Designing an antibody Fv against a YlbF family regulator from Romboutsia

Target sequence: MAIYETATKLANEIKCSKEYIQFKKYMQDVKKDPECEKLLTEYKMSQVKAQNFVTKDQKEYKRNISKFELLKKKVINNKKLSRYLNSEQEFTSMMAHINQILSQAVENDYK

Starting Fv, numbered sequentially along each chain: VH: EVQLQQSGVELVRAGSSVKMSCKASGYNFTNNNMNWVKQRPGQGLEWIGYNNPATGDAAYNEKFKGKTTLTVDKSSSTAYMQLRSLTSEDSAVYFCARIMLSPRIVAFDYWGQGTTLTVSS VL: DIQMTQIPSSLSASLGDRVSISCRASQDIEGWLNWYQQKPDGTIKLLIYFAKNLYSGVPSRFSGSGSGTDYSLTISNLEQEDIATYFCQQFQKSPPTFGGGTKLEIK

The predicted pose of the binder on its target:
Amino acid sequence: MAIYETATKLANEIKCSKEYIQFKKYMQDVKKDPECEKLLTEYKMSQVKAQNFVTKDQKEYKRNISKFELLKKKVINNKKLSRYLNSEQEFTSMMAHINQILSQAVENDYK
Amino acid sequence: EVQLQQSGVELVRAGSSVKMSCKASGYNFTNNNMNWVKQRPGQGLEWIGYNNPATGDAAYNEKFKGKTTLTVDKSSSTAYMQLRSLTSEDSAVYFCARIMLSPRIVAFDYWGQGTTLTVSS
Amino acid sequence: DIQMTQIPSSLSASLGDRVSISCRASQDIEGWLNWYQQKPDGTIKLLIYFAKNLYSGVPSRFSGSGSGTDYSLTISNLEQEDIATYFCQQFQKSPPTFGGGTKLEIK
């Protein structure tokens, strides 16, 4: 079907984009560095815990937030991690724009 | 730019259920818990609960346990709130709101436009 | 739950005025206090987080102050776009709770 062929062509163009290539490159740089990978894992886990503020222990809630803020500072000061996370944001923004275009093309049909 | 787009106005009968949506764009949906807030006319704002899109886990204000179910669909970057056993007390505007991660986790930095629910007898 | 009391419930002022809105918590919230603006069309925006910090993109004529149980939002040089209802909200304890709101009108 011509629609699916066009969608495949778009997917290939996405994979050739600067945003995708940069994101993939920086992801691999982090994976090759065990200290960076460990720090990223700790940061992501702390991010999940810090947002779960419905807890039995209010001291745990604030401790989780403090730990996330400490790890965020370490991540921001790490060159590999900061450029990786920035490239993730740039790629996510590009994908959001593409999805907005597709949604707007048919959105009026539902109003 | 971060946007939270909520579903349209709901007019439903008492005793039924309703499910409303909140579609997120402009950020990685799994990074931020999605919160829900109720606003009754002439009354303030009440926090309902959140869903963590990374894990699928939900947590609720005790006042709304049994009344609400919070879910997410990662593939569409959409959060859902279902209200059951509707009464006139459920007539309100419902907002989705994103937890702020930067500079600090202390607030809701982006809000949807609200979904108005009217429950008729 | 921590109760949040806002005073006044409504306020009428002139363009260029300086106004303050009070928010009192039923217990010490250690500065875990936010301010939100709800425009007449219903849209809500964050203004101030953690009592005193101006959120990105918010005009500097907005400021927050206070500690313990007593907090305030000050708007200097009121502009037409400041017509809104303002809410305080504590994040010290779950559930996060909101003040009853202050409706600001401009004469």
């Amino acid at each position: 079907m011509a629609i699916y062929e066009t969608a495949t062509k778009l997917a290939n163009e996405i994979k050739c984009s600067k945003e995708y290539i940069q994101f993939k490159k920086y992801m691999q740089d982090v994976k090759k560095d065990p200290e960076c990978e460990k720090l990223l894992t700790e940061y992501k886990m702390s991010q999940v815990k810090a947002q779960n503020f419905v807890t039995k222990d209010q001291k745990e809630y604030k401790r989780n937030i403090s730990k996330f803020e400490l790890l965020k500072k370490k991540v921001i000061n790490n060159k590999k991690l900061s450029r990786y996370l920035n490239s993730e944001q740039e790629f996510t923004s590009m994908m959001a724009h593409i999805n907005q275009i597709l949604s707007q093309a048919v959105e009026n049909d539902y109003k | 730019e971060v946007q939270l787009q909520q579903s349209g106005v709901e007019l439903v009968r008492a005793g039924s259920s309703v499910k409303m949506s909140c579609k997120a764009s402009g950020y990685n949906f799994t990074n931020n818990n999605m919160n829900w807030v109720k606003q009754r006319p002439g009354q303030g704002l009440e926090w309902i609960g959140y869903n963590n899109p990374a894990t699928g886990d939900a947590a609720y204000n005790e006042k709304f346990k049994g009344k609400t179910t919070l879910t997410v669909d990662k593939s569409s970057s959409t959060a859902y709130m279902q209200l059951r056993s509707l009464t006139s007390e459920d007539s309100a505007v419902y907002f989705c709101a994103r937890i702020m991660l930067s500079p600090r986790i202390v607030a809701f930095d982006y809000w949807g436009q609200g979904t108005t629910l009217t429950v008729s007898s | 739950d921590i109760q949040m009391t806002q005073i006044p419930s409504s306020l009428s002022a002139s363009l260029g005025d300086r106004v303050s809105i009070s928010c009192r918590a039923s217990q010490d919230i250690e500065g875990w206090l936010n301010w939100y603006q709800q425009k007449p069309d219903g849209t809500i925006k964050l203004l101030i987080y953690f009592a005193k910090n101006l959120y990105s993109g918010v005009p500097s004529r907005f400021s927050g102050s206070g500690s313990g149980t007593d907090y305030s939002l000050t708007i200097s040089n009121l502009e037409q776009e400041d017509i809104a209802t303002y809410f305080c909200q504590q994040f010290q304890k779950s559930p996060p709770t909101f003040g009853g709101g202050t409706k600001l009108e401009i004469k």

All structures and binding outcomes here are predictions from modelled complexes, not measurements.

The first mutant combines heavy-chain N28T and L101Y, and the modelled interface deteriorates sharply. In the starting design, our reference, Asn28 hydrogen-bonds to target Glu88, while Leu101 packs against target Gln47 and Gln51 and bonds through its backbone to Lys72. The mutant has no reliable pose, so its contacts cannot show which replacement is responsible.

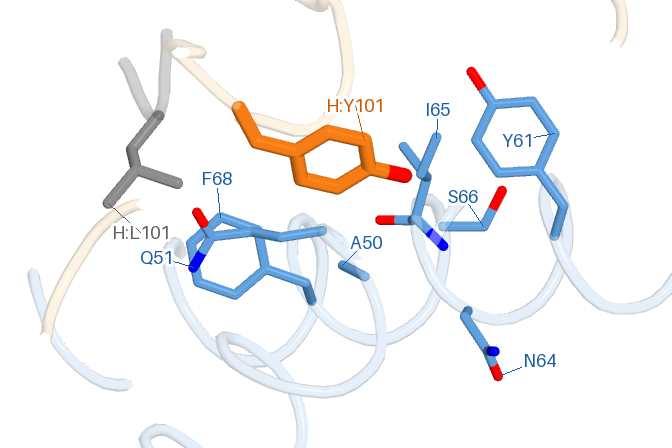
Heavy-chain L101Y overlaid on the reference pose near target Ala50, Gln51 and Phe68, with the old side chain gray, the new one orange and the target blue. The close-ups each come from a single predicted structure, whose polar contacts are dashed; the discussion ignores those that don't recur across predictions.

Heavy-chain M100F with P103L is predicted to be very damaging. Met100 has no stable target contact, whereas the Pro103 backbone bonds to target Lys72. No dependable pose emerges. Added bulk and the loss of proline's rigidity might together reshape their loop, CDR-H3.

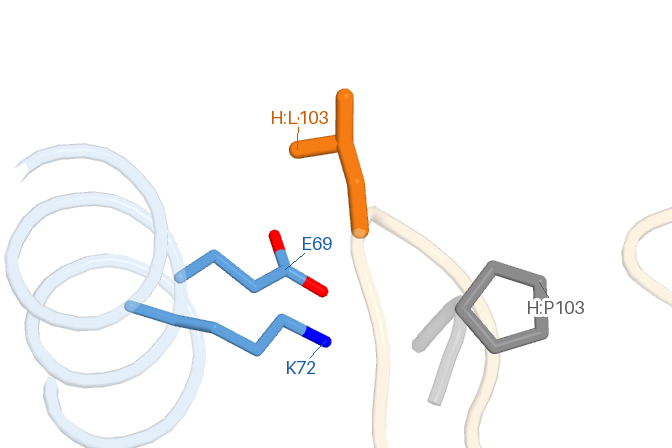
Heavy-chain P103L overlaid on the reference pose near target Glu69 and Lys72.

With heavy-chain L101F and light-chain F91Y and S94G, the modelled interface deteriorates greatly. Light-chain Phe91 and Ser94 both rest against target Phe53 in the reference, and Phe91 also contacts target Tyr61. A new hydroxyl and a flexible glycine could disturb this aromatic patch, but the mutant's placement is too uncertain to tell.

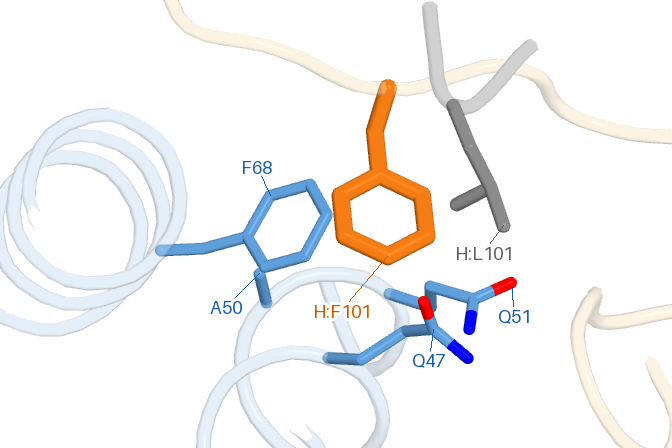
Heavy-chain L101F overlaid on the reference pose near target Gln47, Ala50, Gln51 and Phe68.

Next come heavy-chain N33F and Y50H with light-chain F91Y, predicted to be severely damaging. Asn33 hydrogen-bonds to target Gln51 and Asn52, and Tyr50 lies along the target's Asn52–Val54 loop, bonding to its backbone. Phenylalanine cannot make side-chain hydrogen bonds and histidine has less reach than tyrosine, which may explain why no convincing pose forms.

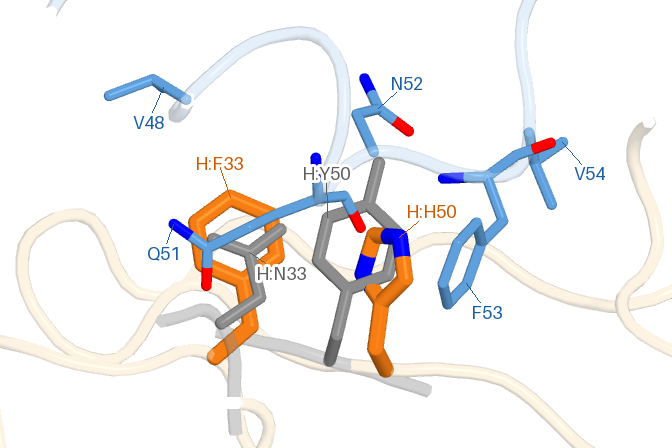
Heavy-chain Y50H and N33F beside target Gln51, Asn52, Phe53 and Val54.

The modelled interface deteriorates markedly under heavy-chain N52Y, I99S and I105Y. Heavy-chain Asn52 only grazes the target, but Ile99 packs against target Gln51, and Ile105 against Ala50 and Phe68. Serine removes nonpolar surface and the tyrosines demand room. Either could matter, as the new contacts are unresolved.

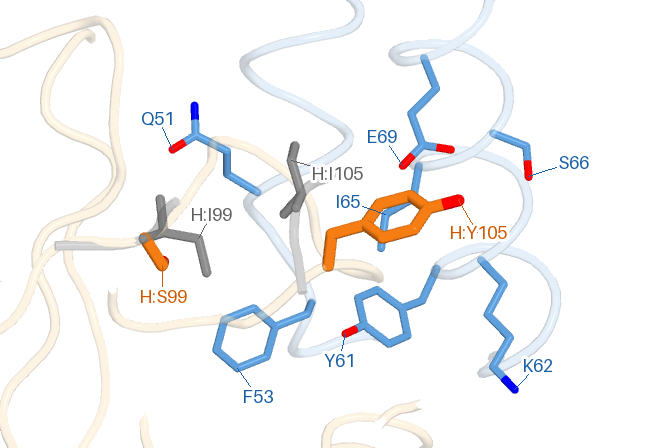
Heavy-chain I105Y and I99S overlaid on the reference pose near target Gln51, Phe53, Tyr61 and Ile65.

Heavy-chain G26L and S102R with light-chain P96T are predicted to be highly damaging, leaving no trustworthy pose. Gly26 and Ser102 hardly reach the target, while Pro96 sits against target Phe53. Possible causes include disturbing that contact and placing a positive arginine near target Lys72.

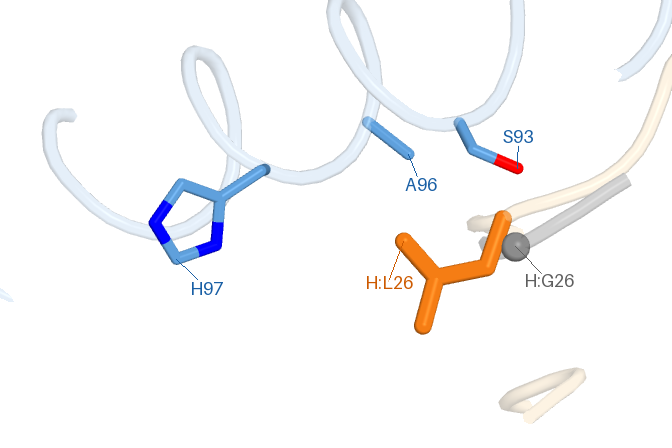
Heavy-chain G26L overlaid on the reference pose near target Ser93, Ala96 and His97.

Heavy-chain N28T and N31S make the modelled interface deteriorate steeply. Asn28 bonds to target Glu88, and the Asn31 backbone to target Gln47 and Gln51. Although both replacements stay polar, the Fv finds no clear position, suggesting that side-chain length or loop shape matters here.

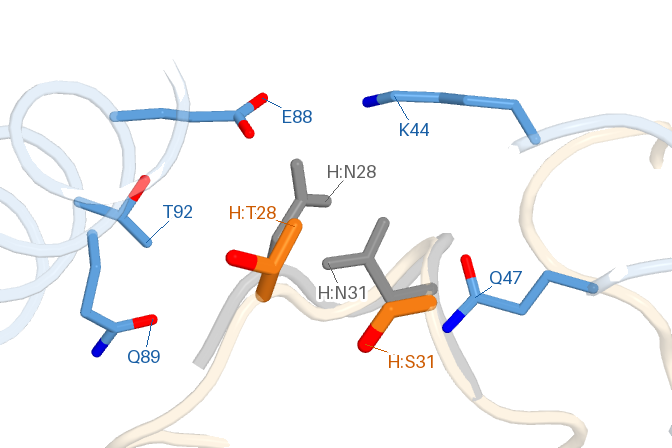
Heavy-chain N31S and N28T beside target Lys44, Gln47 and Glu88.

For heavy-chain N28G and I105V with light-chain F91I, the prediction is again very damaging. All three shrink side chains that contact target residues: Glu88 for Asn28, Ala50 and Phe68 for Ile105, and Phe53 and Tyr61 for Phe91. Lost contact is a plausible cause, with no firm pose to confirm it.

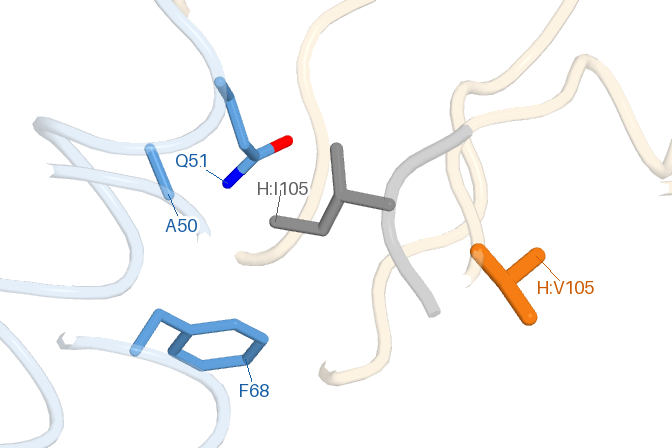
Heavy-chain I105V overlaid on the reference pose near target Ala50, Gln51 and Phe68.

With heavy-chain I99F and L101Y, the modelled interface improves. Phe99 keeps isoleucine's contact with target Gln51 and adds Phe53. Tyr101 hydrogen-bonds to target Gln47 and packs against Ala50, Gln51 and Phe68. The rings seem to suit this partly polar, partly nonpolar surface.

The pose also shifts: heavy-chain Asn35 meets target Phe53 and heavy-chain Thr30 bonds to target Gln51, while bonds to target Glu88 and Lys72 disappear. L101Y fared badly alongside N28T, so its value appears to depend on context. Both replacements carry forward as the new reference.

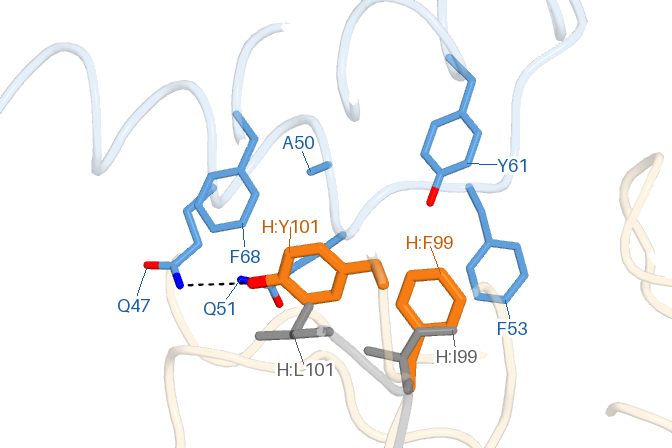
Heavy-chain L101Y and I99F, with the old binder overlaid on the new pose, near target Gln47, Gln51, Phe53 and Phe68.

Adding heavy-chain N31S and P103L and light-chain S94T is predicted to be damaging. Leu103 adds target Ser66 to proline's contacts with Ile65 and Glu69, and Thr94 gains a bond to the target Phe53 backbone. However, Ser31 no longer packs against target Gln47, and heavy-chain Tyr50 trades its bonds to the target Phe53 and Val54 backbone for one to Asn52. These losses probably outweigh the gains.

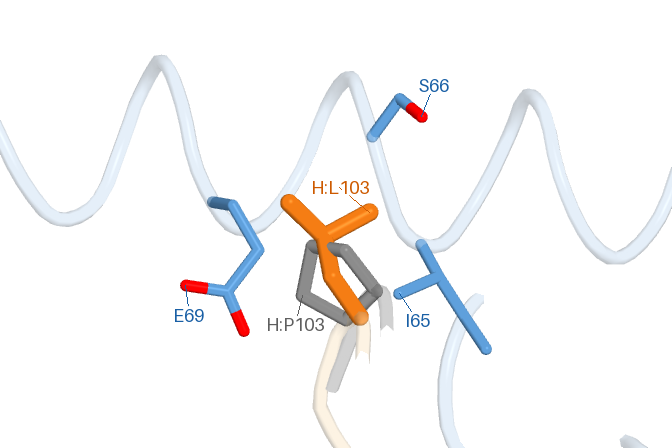
Heavy-chain P103L beside target Ile65, Ser66 and Glu69.

The modelled interface deteriorates drastically with heavy-chain N28Y, N35V and Y50I. Asn28 now scarcely meets target Glu88, but Asn35 and Tyr50 both contact target Phe53. Isoleucine lacks tyrosine's ring and hydroxyl, so a weaker hold on that target loop may underlie the absence of a credible pose.

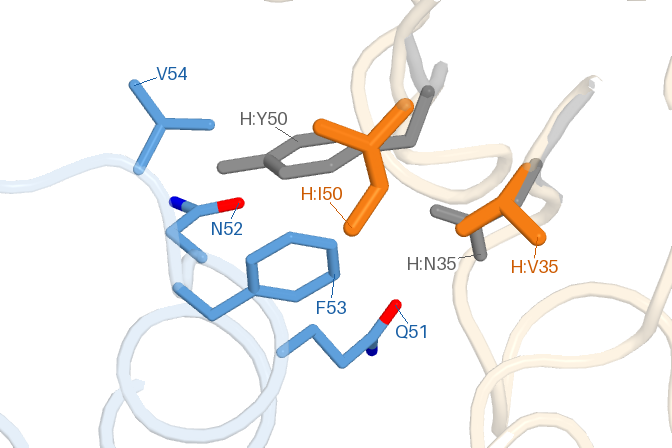
Heavy-chain Y50I and N35V overlaid on the reference pose near target Gln51, Asn52, Phe53 and Val54.

Heavy-chain P103L and V106L with light-chain K93S are predicted to be advantageous. Leu103 lies against target Ser66 and Glu69, and heavy-chain Tyr101 picks up target Ile65. Val106 only brushed Ile65, whereas the longer Leu106 reaches target Tyr61 and Lys62. Ser93 settles against target Gln58, which lysine hardly touched. Fuller coverage of this helix is the likely benefit, though P103L also appeared in two poorer mutants and cannot take the credit alone. All three enter the reference.

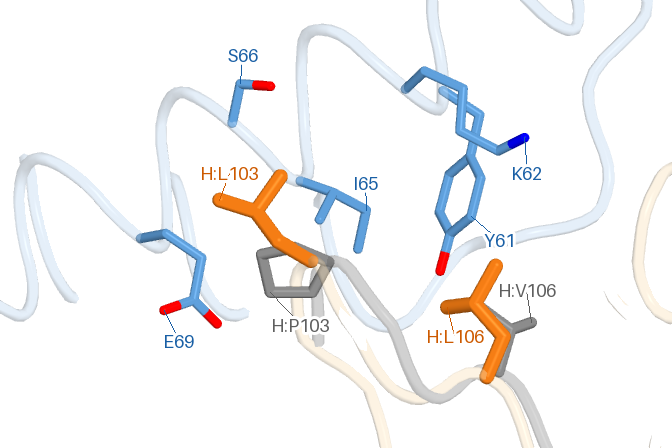
Heavy-chain P103L and V106L beside target Tyr61, Lys62, Ile65, Ser66 and Glu69.

Under heavy-chain N28V, N31L and S102Y, the modelled interface deteriorates. Val28 gains contact with target Gln89, and Tyr102 with target Phe68 and Lys72. Yet Leu31 loses asparagine's hydrogen bond to target Gln47, heavy-chain Tyr101 leaves target Ile65, and heavy-chain Leu103 exchanges its packing for a backbone bond to target Glu69. The new contacts apparently do not compensate.

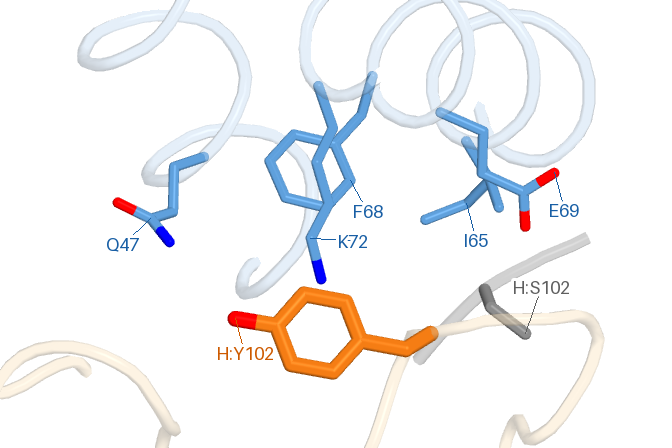
Heavy-chain S102Y beside target Phe68, Glu69 and Lys72.

Heavy-chain Y101K with S102Y is predicted to be strongly damaging. Lys101 retains tyrosine's packing partners but loses the bond to target Gln47, and it brings a charge beside nonpolar target Ile65 and Phe68. Tyr102 packs against target Glu69, while heavy-chain Asn52 and Thr55 lose hold of target Val48. The charge may be costly, but S102Y could also contribute.

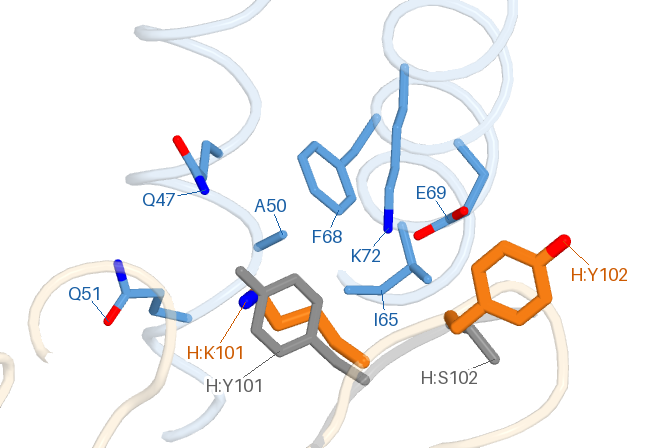
Heavy-chain Y101K and S102Y beside target Gln47, Ile65, Phe68 and Glu69.

With heavy-chain N28H, N52R and F99D, the modelled interface deteriorates severely and no reliable pose remains. In the reference, heavy-chain Asn52 bonds to target Asn52 and the Val48 backbone, and Phe99 packs against target Gln51 and Phe53. Bulky arginine and charged aspartate probably fit poorly among these uncharged neighbours.

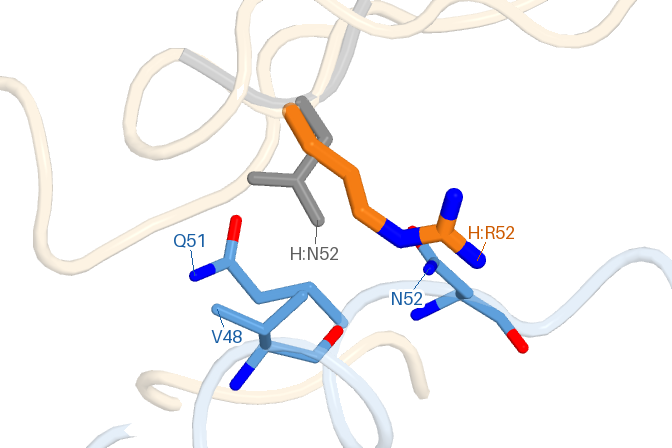
Heavy-chain N52R overlaid on the reference pose near target Val48, Gln51 and Asn52.

The best design carries heavy-chain I99F, L101Y, P103L and V106L and light-chain K93S. Its modelled interface improves greatly over the start, although confidence in it is only moderate.

Final sequence: VH: EVQLQQSGVELVRAGSSVKMSCKASGYNFTNNNMNWVKQRPGQGLEWIGYNNPATGDAAYNEKFKGKTTLTVDKSSSTAYMQLRSLTSEDSAVYFCARFMYSLRILAFDYWGQGTTLTVSS VL: DIQMTQIPSSLSASLGDRVSISCRASQDIEGWLNWYQQKPDGTIKLLIYFAKNLYSGVPSRFSGSGSGTDYSLTISNLEQEDIATYFCQQFQSSPPTFGGGTKLEIK

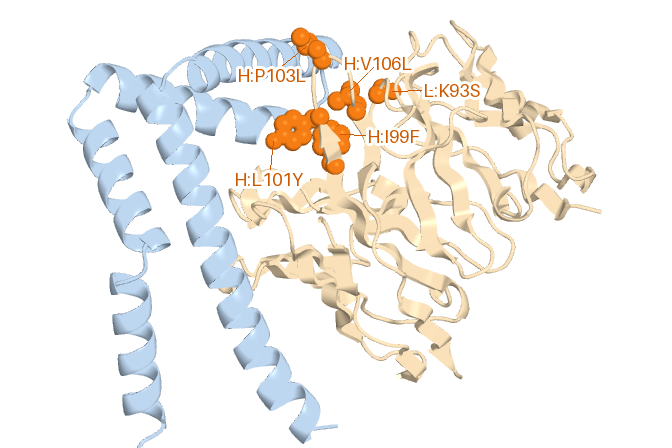
The final complex, with the target pale blue, the binder pale orange and side chains that differ from the start as orange spheres.

The predictions favor enclosing target Phe53 and Val54 with rings: heavy-chain Trp47, Tyr50 and Phe99, and light-chain Phe91 and Pro96. Target Gln47, Gln51 and Asn52 suit neutral hydrogen-bonding partners, supplied by heavy-chain Asn31, Asn33, Asn52 and Tyr101, whose ring also covers target Ala50, Ile65 and Phe68. Along the target helix from Gln58 to Glu69, they favor leucines at heavy-chain 103 and 106 and a small serine at light-chain 93.

They disfavor charge at heavy-chain 52, 99 and 101, large side chains at heavy-chain 102, and replacing heavy-chain Asn28, Asn31 or Tyr50 or light-chain Phe91. Because every mutant combines replacements, these preferences are inferences rather than isolated effects.